# Reading a minibinder interface, substitution by substitution

The starting design is an 81-residue minibinder with three helices, set against an anti-sigma factor antagonist.

Target sequence: MSQGPRRLLRLETVDGVTVVSFVDTKIVTEEQIQEVGEQLYSLVEDEGHKSLLLNFGNVQYLSSAALGKLINLKKKVAAVKGKLKLCCIHPDLLEVFRITRLDQVFEIYPEEQTALDKF

Starting binder sequence: NLLEEAIEEVADEVYEELKKYGYSDEEIEKIVEYLKKDLILYAELYDNDDEEAIEKAVNAIREFVDDLVELAKEEEEEKNQ

A model of the two together, with the target as the first chain:
């Protein structure tokens, strides 16, 4: 696969599922958050991916604005009748999903293969 | 200072809003701690005394809280059907 402009996401396809990993360990700056959001939205809106698995194994912290981008991504995936799943969220970050009740909004799996098995 | 005032204002607003939608005091306290950390990190990236940057961070937090409220409203509507 040729690489386009600098990306904040790493992509691979596994059994028809687009698996997305994040380059940065913390997603906190306004520039990072905007760019990550745009790259995620483009996968659905421009590139036609409908089955997305976001792997947070490298991510130690997400700001509330970044979580807002994920909520909006869920809406976009739903609009095309796609599937969005999350995996490998570190315990401290998973606690944030729990206290905000986003663990009830997103399908979250402890490991990538477990999530892949459920598509 | 401006950051400390923003932190206190955000904490009060979050508590008032989420309390309406079934969040417990303990849940809200943890959410407020997360959002304070978020606001502090954001403000430090843009110099703590930058009023415009602090206001942008506060607005981003308000948007996130609005998202949580909307999700909670959707759950209540589904539950009542």
């Amino acid at each position: 696969m040729s690489q386009g402009p600098r990306r904040l996401l790493r992509l691979e396809t596994v059994d028809g599922v687009t698996v997305v990993s994040f380059v940065d360990t913390k997603i906190v700056t306004e520039e990072q958050i905007q760019e990550v959001g745009e790259q995620l939205y483009s996968l659905v809106e421009d590139e036609g991916h409908k089955s997305l698995l976001l792997n947070f194994g490298n991510v130690q912290y997400l700001s509330s604005a970044a979580l807002g981008k994920l909520i909006n991504l869920k809406k976009k995936v739903a609009a095309v009748k796609g599937k969005l799943k999350l995996c490998c969220i570190h315990p401290d970050l998973l606690e944030v999903f729990r206290i905000t009740r986003l663990d009830q909004v997103f399908e979250i799996y402890p490991e990538e293969q477990t999530a892949l098995d459920k598509f | 200072n401006l950051l400390e005032e923003a932190i206190e204002e955000v904490a009060d607003e979050v508590y008032e809003e989420l309390k309406k939608y079934g969040y417990s005091d303990e849940e809200i306290e943890k959410i407020v701690e997360y959002l304070k950390k978020d606001l502090i990190l954001y403000a430090e990236l843009y110099d703590n005394d930058d009023e415009e940057a602090i206001e942008k961070a506060v607005n981003a937090i308000r948007e996130f809280v609005d998202d949580l409220v909307e999700l909670a409203k959707e759950e209540e509507e589904e539950k009542n059907q």

All structures here are predicted, and every judgment about binding is computed from them rather than measured. Residues belong to the binder unless marked as the target's.

Helix 2 runs along the target. At one end, E27 and K30 form salt bridges with target R101 and E95, and I31 rests against target I99 and T100. Midway, Y34 and D38 hydrogen-bond to the target stretch from Y61 to S64. Helix 3 lays F64, L68 and L71 over a largely hydrophobic patch that includes target L67, I71, L102 and V105. In the loop before helix 2, G22 and Y23 reach target T100 and R101.

Each mutant is built on the running best and compared with it.

## Mutant 1

Q: What does E55→N do in helix 3?

A: Predicted binding stays about the same. Neither side chain keeps contact with the target, so removing the charge has little to act on. The starting design remains the running best.

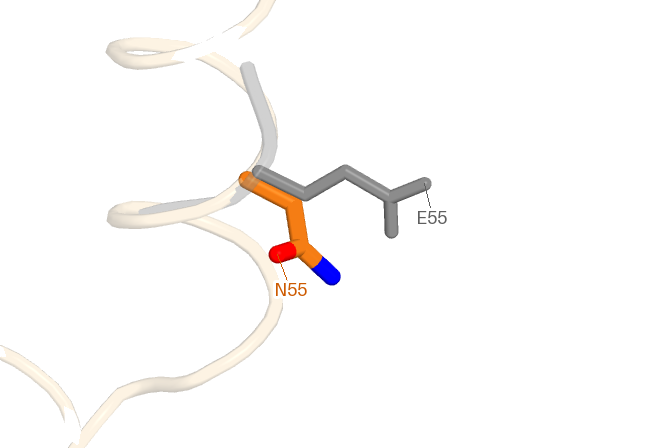
E55→N, with no target residue near enough to draw; close-ups show the old side chain in gray, the new in orange and target residues in blue. Throughout, dashed lines are the polar contacts of just the one model drawn; the text counts only contacts that most of the models share.

## Mutant 2

Q: How does the charge reversal D12→R in helix 1 fare?

A: It ranks about level and is not kept. Position 12 stays clear of the target with either charge. Elsewhere Y46 gains a hydrogen bond to the backbone of target E30, with no evident benefit.

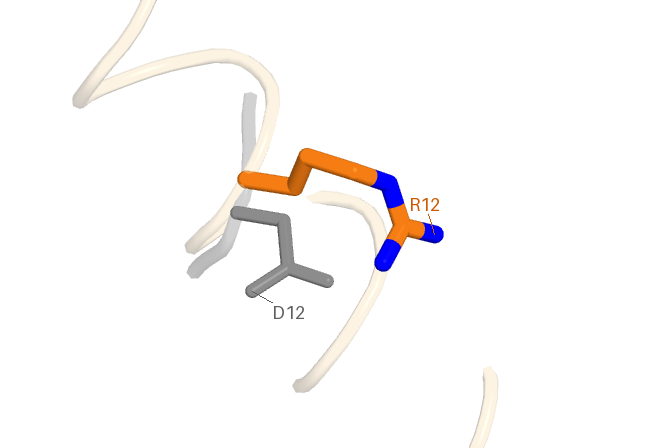
D12→R, with no target residue close enough to appear.

## Mutant 3

Q: What follows from I31→T in helix 2?

A: The mutant is predicted to bind more tightly and becomes the running best. Isoleucine offered only nonpolar contact with target I99 and T100. Threonine still touches target T100 and adds a hydrogen bond to the backbone of target I99. Y23 also settles against target T100, and E27 against target I99 and R101. A smaller branched side chain with a hydroxyl probably satisfies the exposed backbone while letting its neighbors close in.

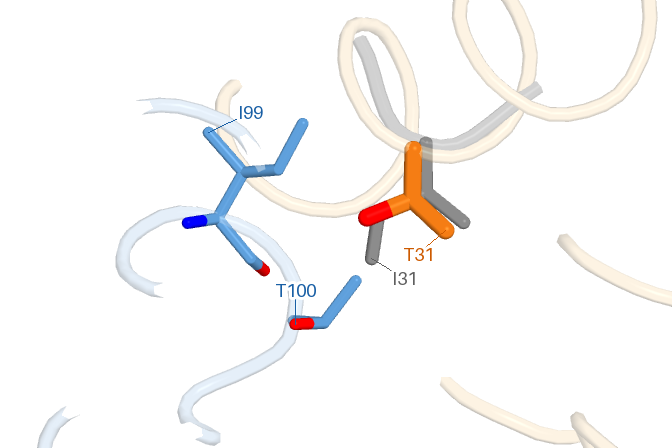
I31→T beside target I99 and T100.

## Mutant 4

Q: What happens with K37→H + L41→H + E70→P, across helices 2 and 3?

A: The calculation strongly disfavors the set, and it is dropped. K37 and L41 both lay against target Y61, whereas H37 loses that contact and H41 only grazes the ring. Position 70 is away from the target, but proline tends to disrupt helices. Either the uncovered tyrosine or a distorted helix 3 could be responsible.

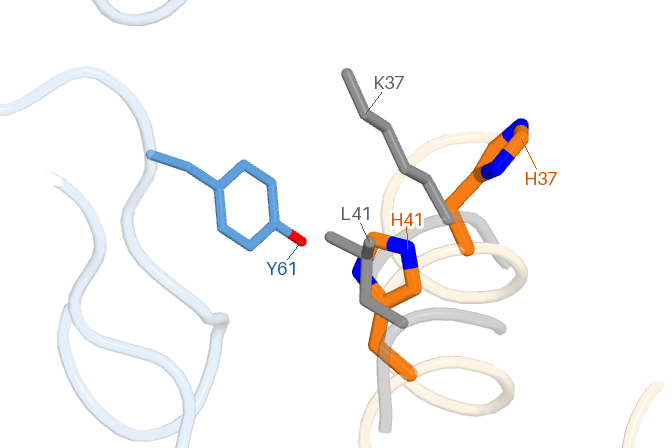
L41→H and K37→H with target Y61.

## Mutant 5

Q: How does E27→Y in helix 2 compare?

A: It is predicted to bind much more weakly, so E27 stays. Tyrosine still lies against target R101, but gives up the salt bridge and the contact with target I99. The hydrogen bonds from G22 and Y23 to the target vanish too. The glutamate's charge may hold the arginine where the binder's loop can engage it.

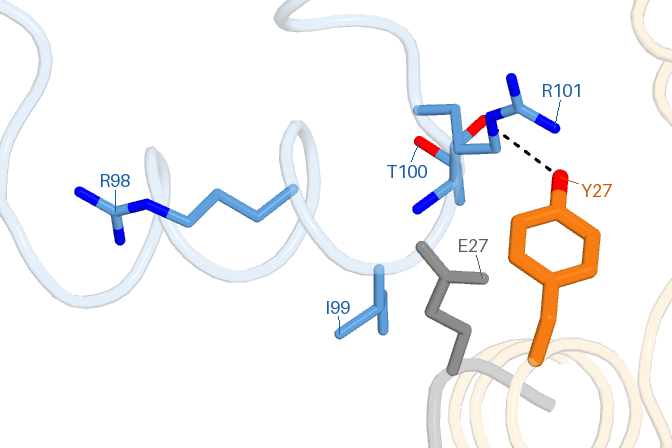
E27→Y near target R98, I99, T100 and R101.

## Mutant 6

Q: What comes of E26→W + L41→F in helix 2, joined by F64→A in helix 3?

A: The mutant ranks far lower and is set aside. W26 trades a salt bridge with target R98 for contact with target I99, while F41 stays on target Y61. A64 touches only target S64, abandoning target L67, T100 and L102. The salt bridge from K30 to target E95 also breaks. A hollow left by the phenylalanine is a plausible cause, though no substitution is tested alone.

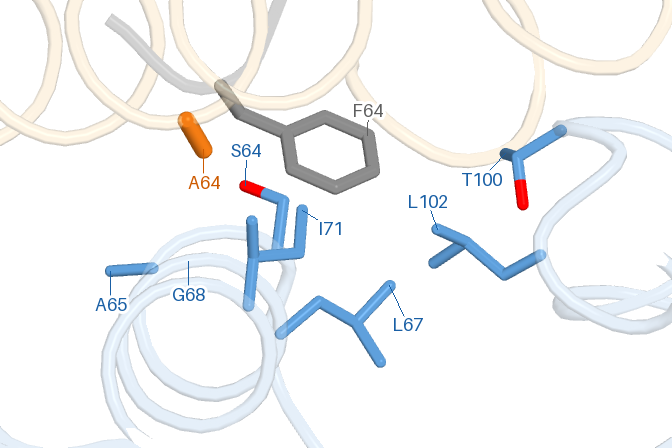
F64→A facing target S64, L67, T100 and L102.

## Mutant 7

Q: What is the effect of E27→F + K30→Y + Y46→Q, all in helix 2?

A: They are expected to reduce affinity sharply and are not kept. Both new rings touch target I99, but the salt bridges to target R101 and E95 are gone, as are the loop's hydrogen bonds. Q46 loses what was only a faint contact. As in mutant 5, aromatic surface seems a poor replacement for charge pairing here.

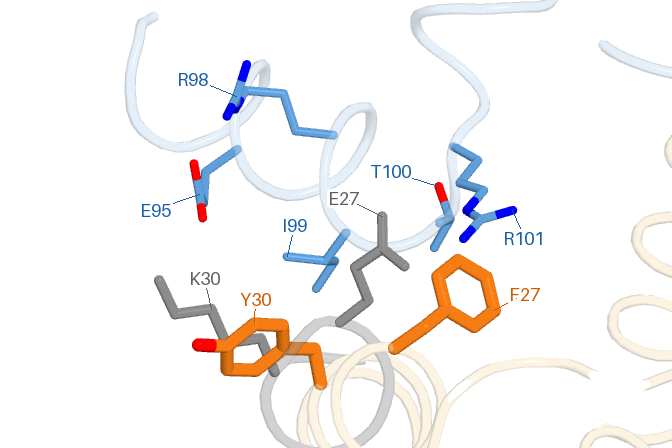
E27→F and K30→Y with target E95, R98, I99, T100 and R101.

## Mutant 8

Q: Where does E27→A + K30→R + D38→A in helix 2 rank?

A: Far lower, so the running best stands. The prediction cannot place this binder reliably, leaving its new contacts unknown. Arginine preserves the charge at position 30, but the alanines can neither pair with target R101 nor replace the hydrogen bonds from D38 to target Y61 and S64. Losing polar anchors at two separate sites may be the cause.

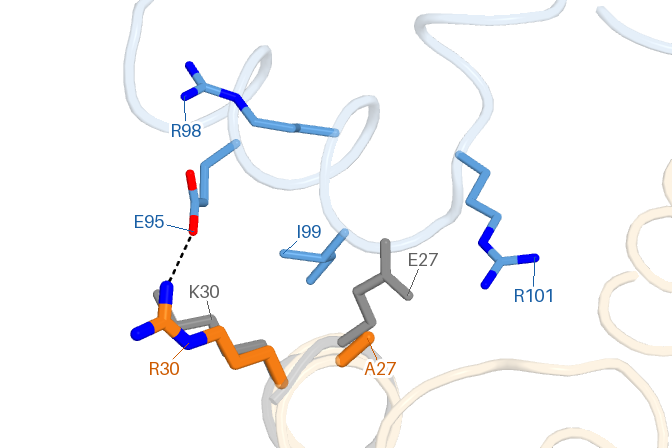
K30→R and E27→A with target E95, R98, I99 and R101.

## Mutant 9

Q: What does E17→A + L45→A + D67→M do, with one substitution in each helix?

A: Expected affinity hardly moves, and the set is not adopted. Position 17 is off the interface, and A45 gives up only light contact with target V28 and T29. M67 lies more fully against target G68 and I71 than aspartate did. These changes may be minor, or they may cancel.

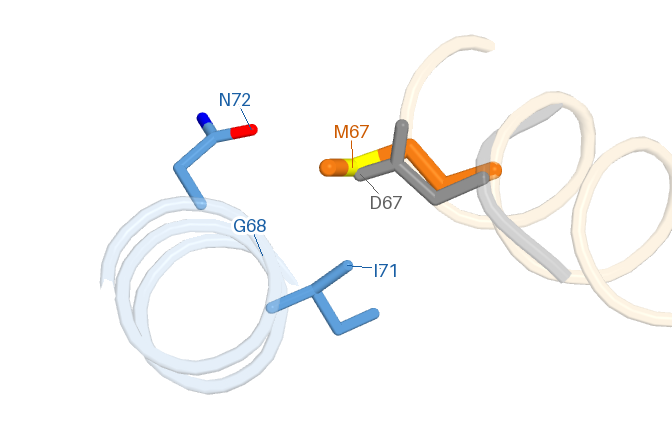
D67→M beside target G68, I71 and N72.

## Mutant 10

Q: How does Y23→F in the loop fare alongside K37→R + Y46→H in helix 2?

A: The calculation has no clear preference, so nothing carries forward. F23 loses the hydrogen bond to the backbone of target T100, yet its ring still meets target T100 and R101. R37 leans on target Y61 as lysine did, and H46 loses a marginal contact. The main packing survives, which may explain the tie.

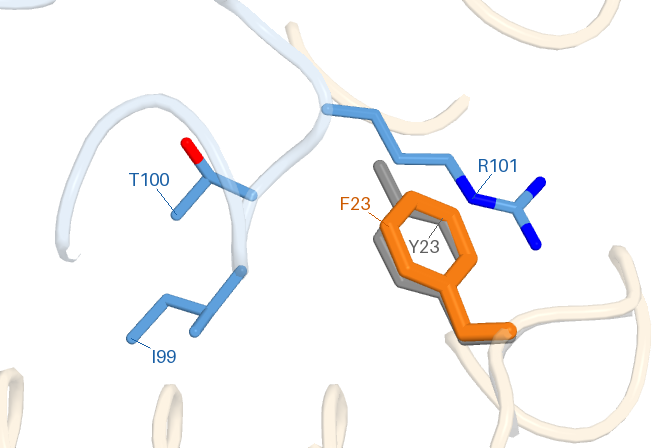
Y23→F near target I99, T100 and R101.

## Mutant 11

Q: What results from Y21→M in helix 1 with K30→Y + D38→A in helix 2?

A: Predicted binding is much weaker, and the mutant is discarded. No dependable binding geometry emerges. Y21 only brushed target R101, so suspicion falls more on removing the charge that paired with target E95 and the carboxylate that bonded to target Y61 and S64.

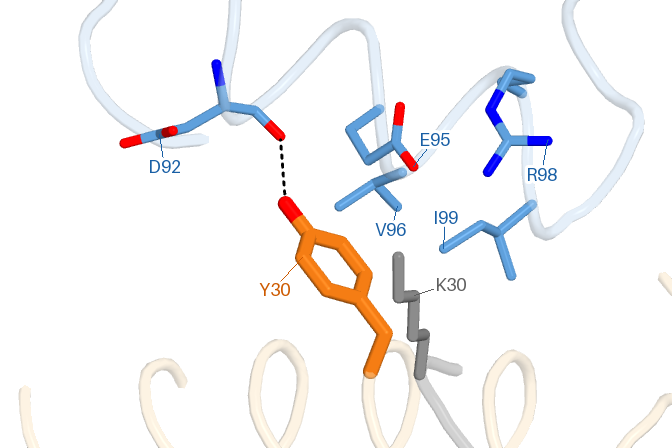
K30→Y with target E95, V96, R98 and I99.

## Mutant 12

Q: What does T31→G do in helix 2?

A: It is expected to reduce affinity greatly, and T31 is retained. Glycine loses the hydrogen bond to target I99 and the contact with target T100, while Y23 and E27 lose the packing gained in mutant 3. Smallness alone therefore seems not to explain threonine's advantage over isoleucine. Glycine may also loosen the helix.

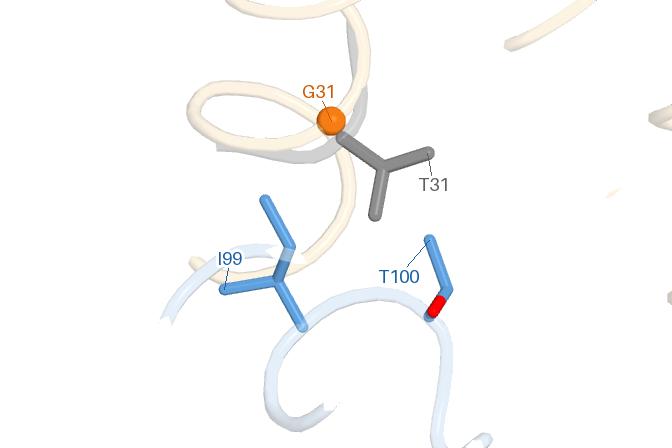
T31→G beside target I99 and T100.

## Mutant 13

Q: How does K30→V in helix 2 combine with A60→V + L71→W in helix 3?

A: The combination is heavily disfavored by the calculation and goes no further. Its placement is too uncertain to read contacts from. Valine cannot form K30's salt bridge with target E95. The other substitutions add bulk where A60 skimmed target S64 and L71 met target I71 and V105, so crowding is also possible.

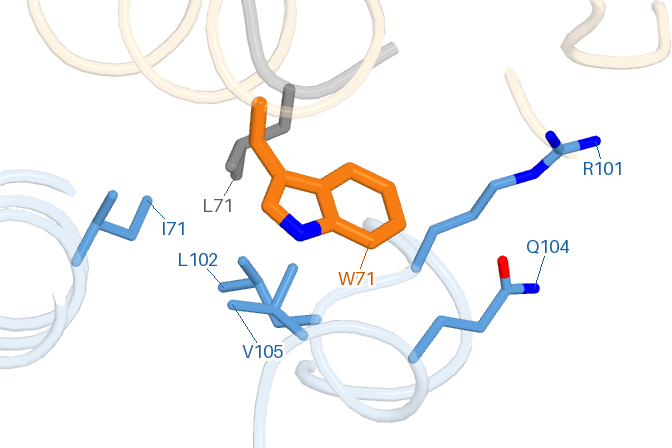
L71→W near target I71, L102, Q104 and V105.

## Mutant 14

Q: What happens with Y34→Q in the middle of helix 2?

A: The mutant is predicted to bind far more weakly, so Y34 stays. Tyrosine nestles among target Y61, S64, L67 and V96 and hydrogen-bonds to the backbone of target L62, S63 and S64. Glutamine keeps only the contact with target V96. Although polar, it apparently lacks the bulk and reach to fill the pocket and meet that backbone.

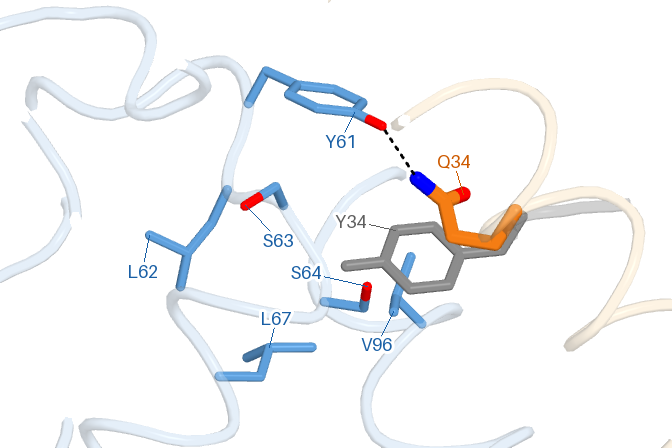
Y34→Q among target Y61, L62, S63, S64, L67 and V96.

## Mutant 15

Q: What follows from K37→Y + Y42→R in helix 2 with E75→R in helix 3?

A: The set is expected to enhance affinity and becomes the running best. Y42 had no lasting contact in the previous running best, whereas R42 forms a salt bridge with target E30 and hydrogen bonds to target S63 and the backbone of target V28. Y37 keeps the contact with target Y61. R75, replacing a glutamate that grazed target Q104, sits near the like charge of target R101. Nearby, D38 gains a hydrogen bond to target S63 as Y34 loses one to that residue's backbone. R42's network is the likeliest source of the gain, but it is not isolated.

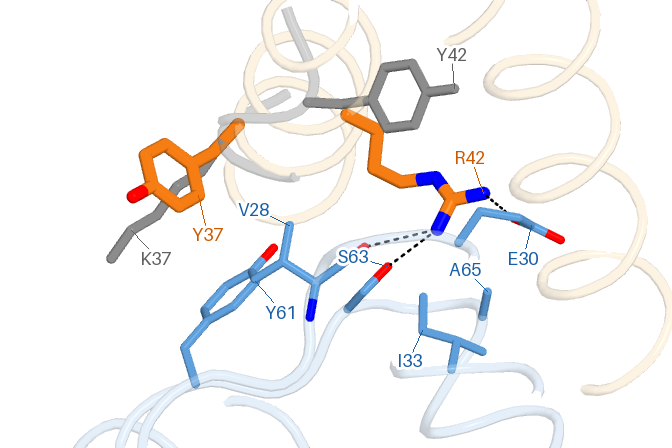
Y42→R and K37→Y with target V28, E30, Y61 and S63.

## Mutant 16

Q: What does the loop substitution Y23→F do by itself?

A: The rank is essentially unchanged, and Y23 remains. Again the hydrogen bond to target T100 disappears while the ring stays against target T100 and R101. With mutant 10, this suggests that the hydroxyl is dispensable.

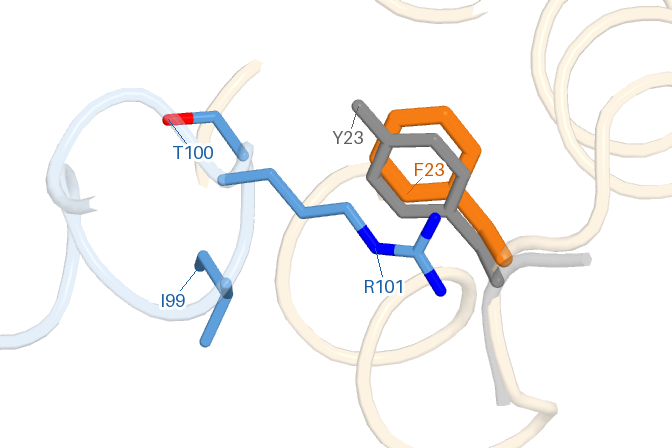
Y23→F alongside target I99, T100 and R101.

## Mutant 17

Q: How does Y23→H + K30→V + F64→H fare, spanning the loop and helices 2 and 3?

A: It ranks much lower and is not kept. The modelled complex is unreliable, so only the old contacts offer clues. V30 cannot pair with target E95, and histidine is smaller and more polar than the rings that met target R101 (Y23) and target L67 and L102 (F64). Any of these could contribute.

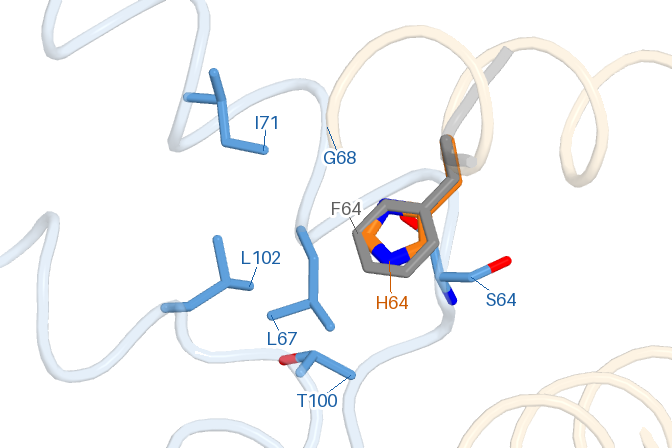
F64→H facing target S64, L67, T100 and L102.

## The final design

The overall best is mutant 15, carrying I31→T + K37→Y + Y42→R + E75→R. It is predicted to bind much more tightly than the starting design, with a confidently modelled interface.

Final binder sequence: NLLEEAIEEVADEVYEELKKYGYSDEEIEKTVEYLKYDLILRAELYDNDDEEAIEKAVNAIREFVDDLVELAKEREEEKNQ

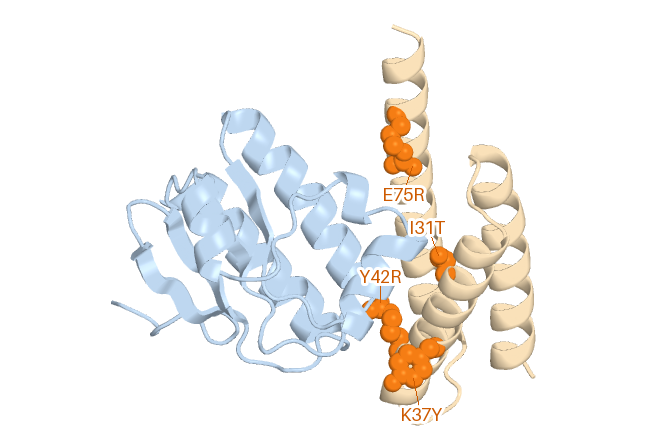
The final complex, with the target in pale blue, the binder in pale orange and side chains that differ from the start as orange spheres.

## What this target wants

The predictions favor a helix 2 with well-placed polar groups. Single substitutions give the clearest evidence: glutamate at position 27 to pair with target R101, threonine at 31 to bond to the backbone of target I99, and tyrosine at 34 to fill the pocket beside target L62 to S64.

Combined substitutions suggest, less firmly, keeping K30 opposite target E95, D38 at target Y61 to S64, and F64 against target L67 and L102, flanked by the nonpolar L68 and L71. They also favor arginine at 42 near target E30, with Y37 and L41 covering target Y61. Position 23 accepts tyrosine or phenylalanine, and the changes tried at 12 and 55, away from the target, make little difference.

The calculations argue against aromatic rings in place of the salt bridges, glycine at 31 and glutamine at 34, and probably against a small or polar residue at 64 or proline within helix 3.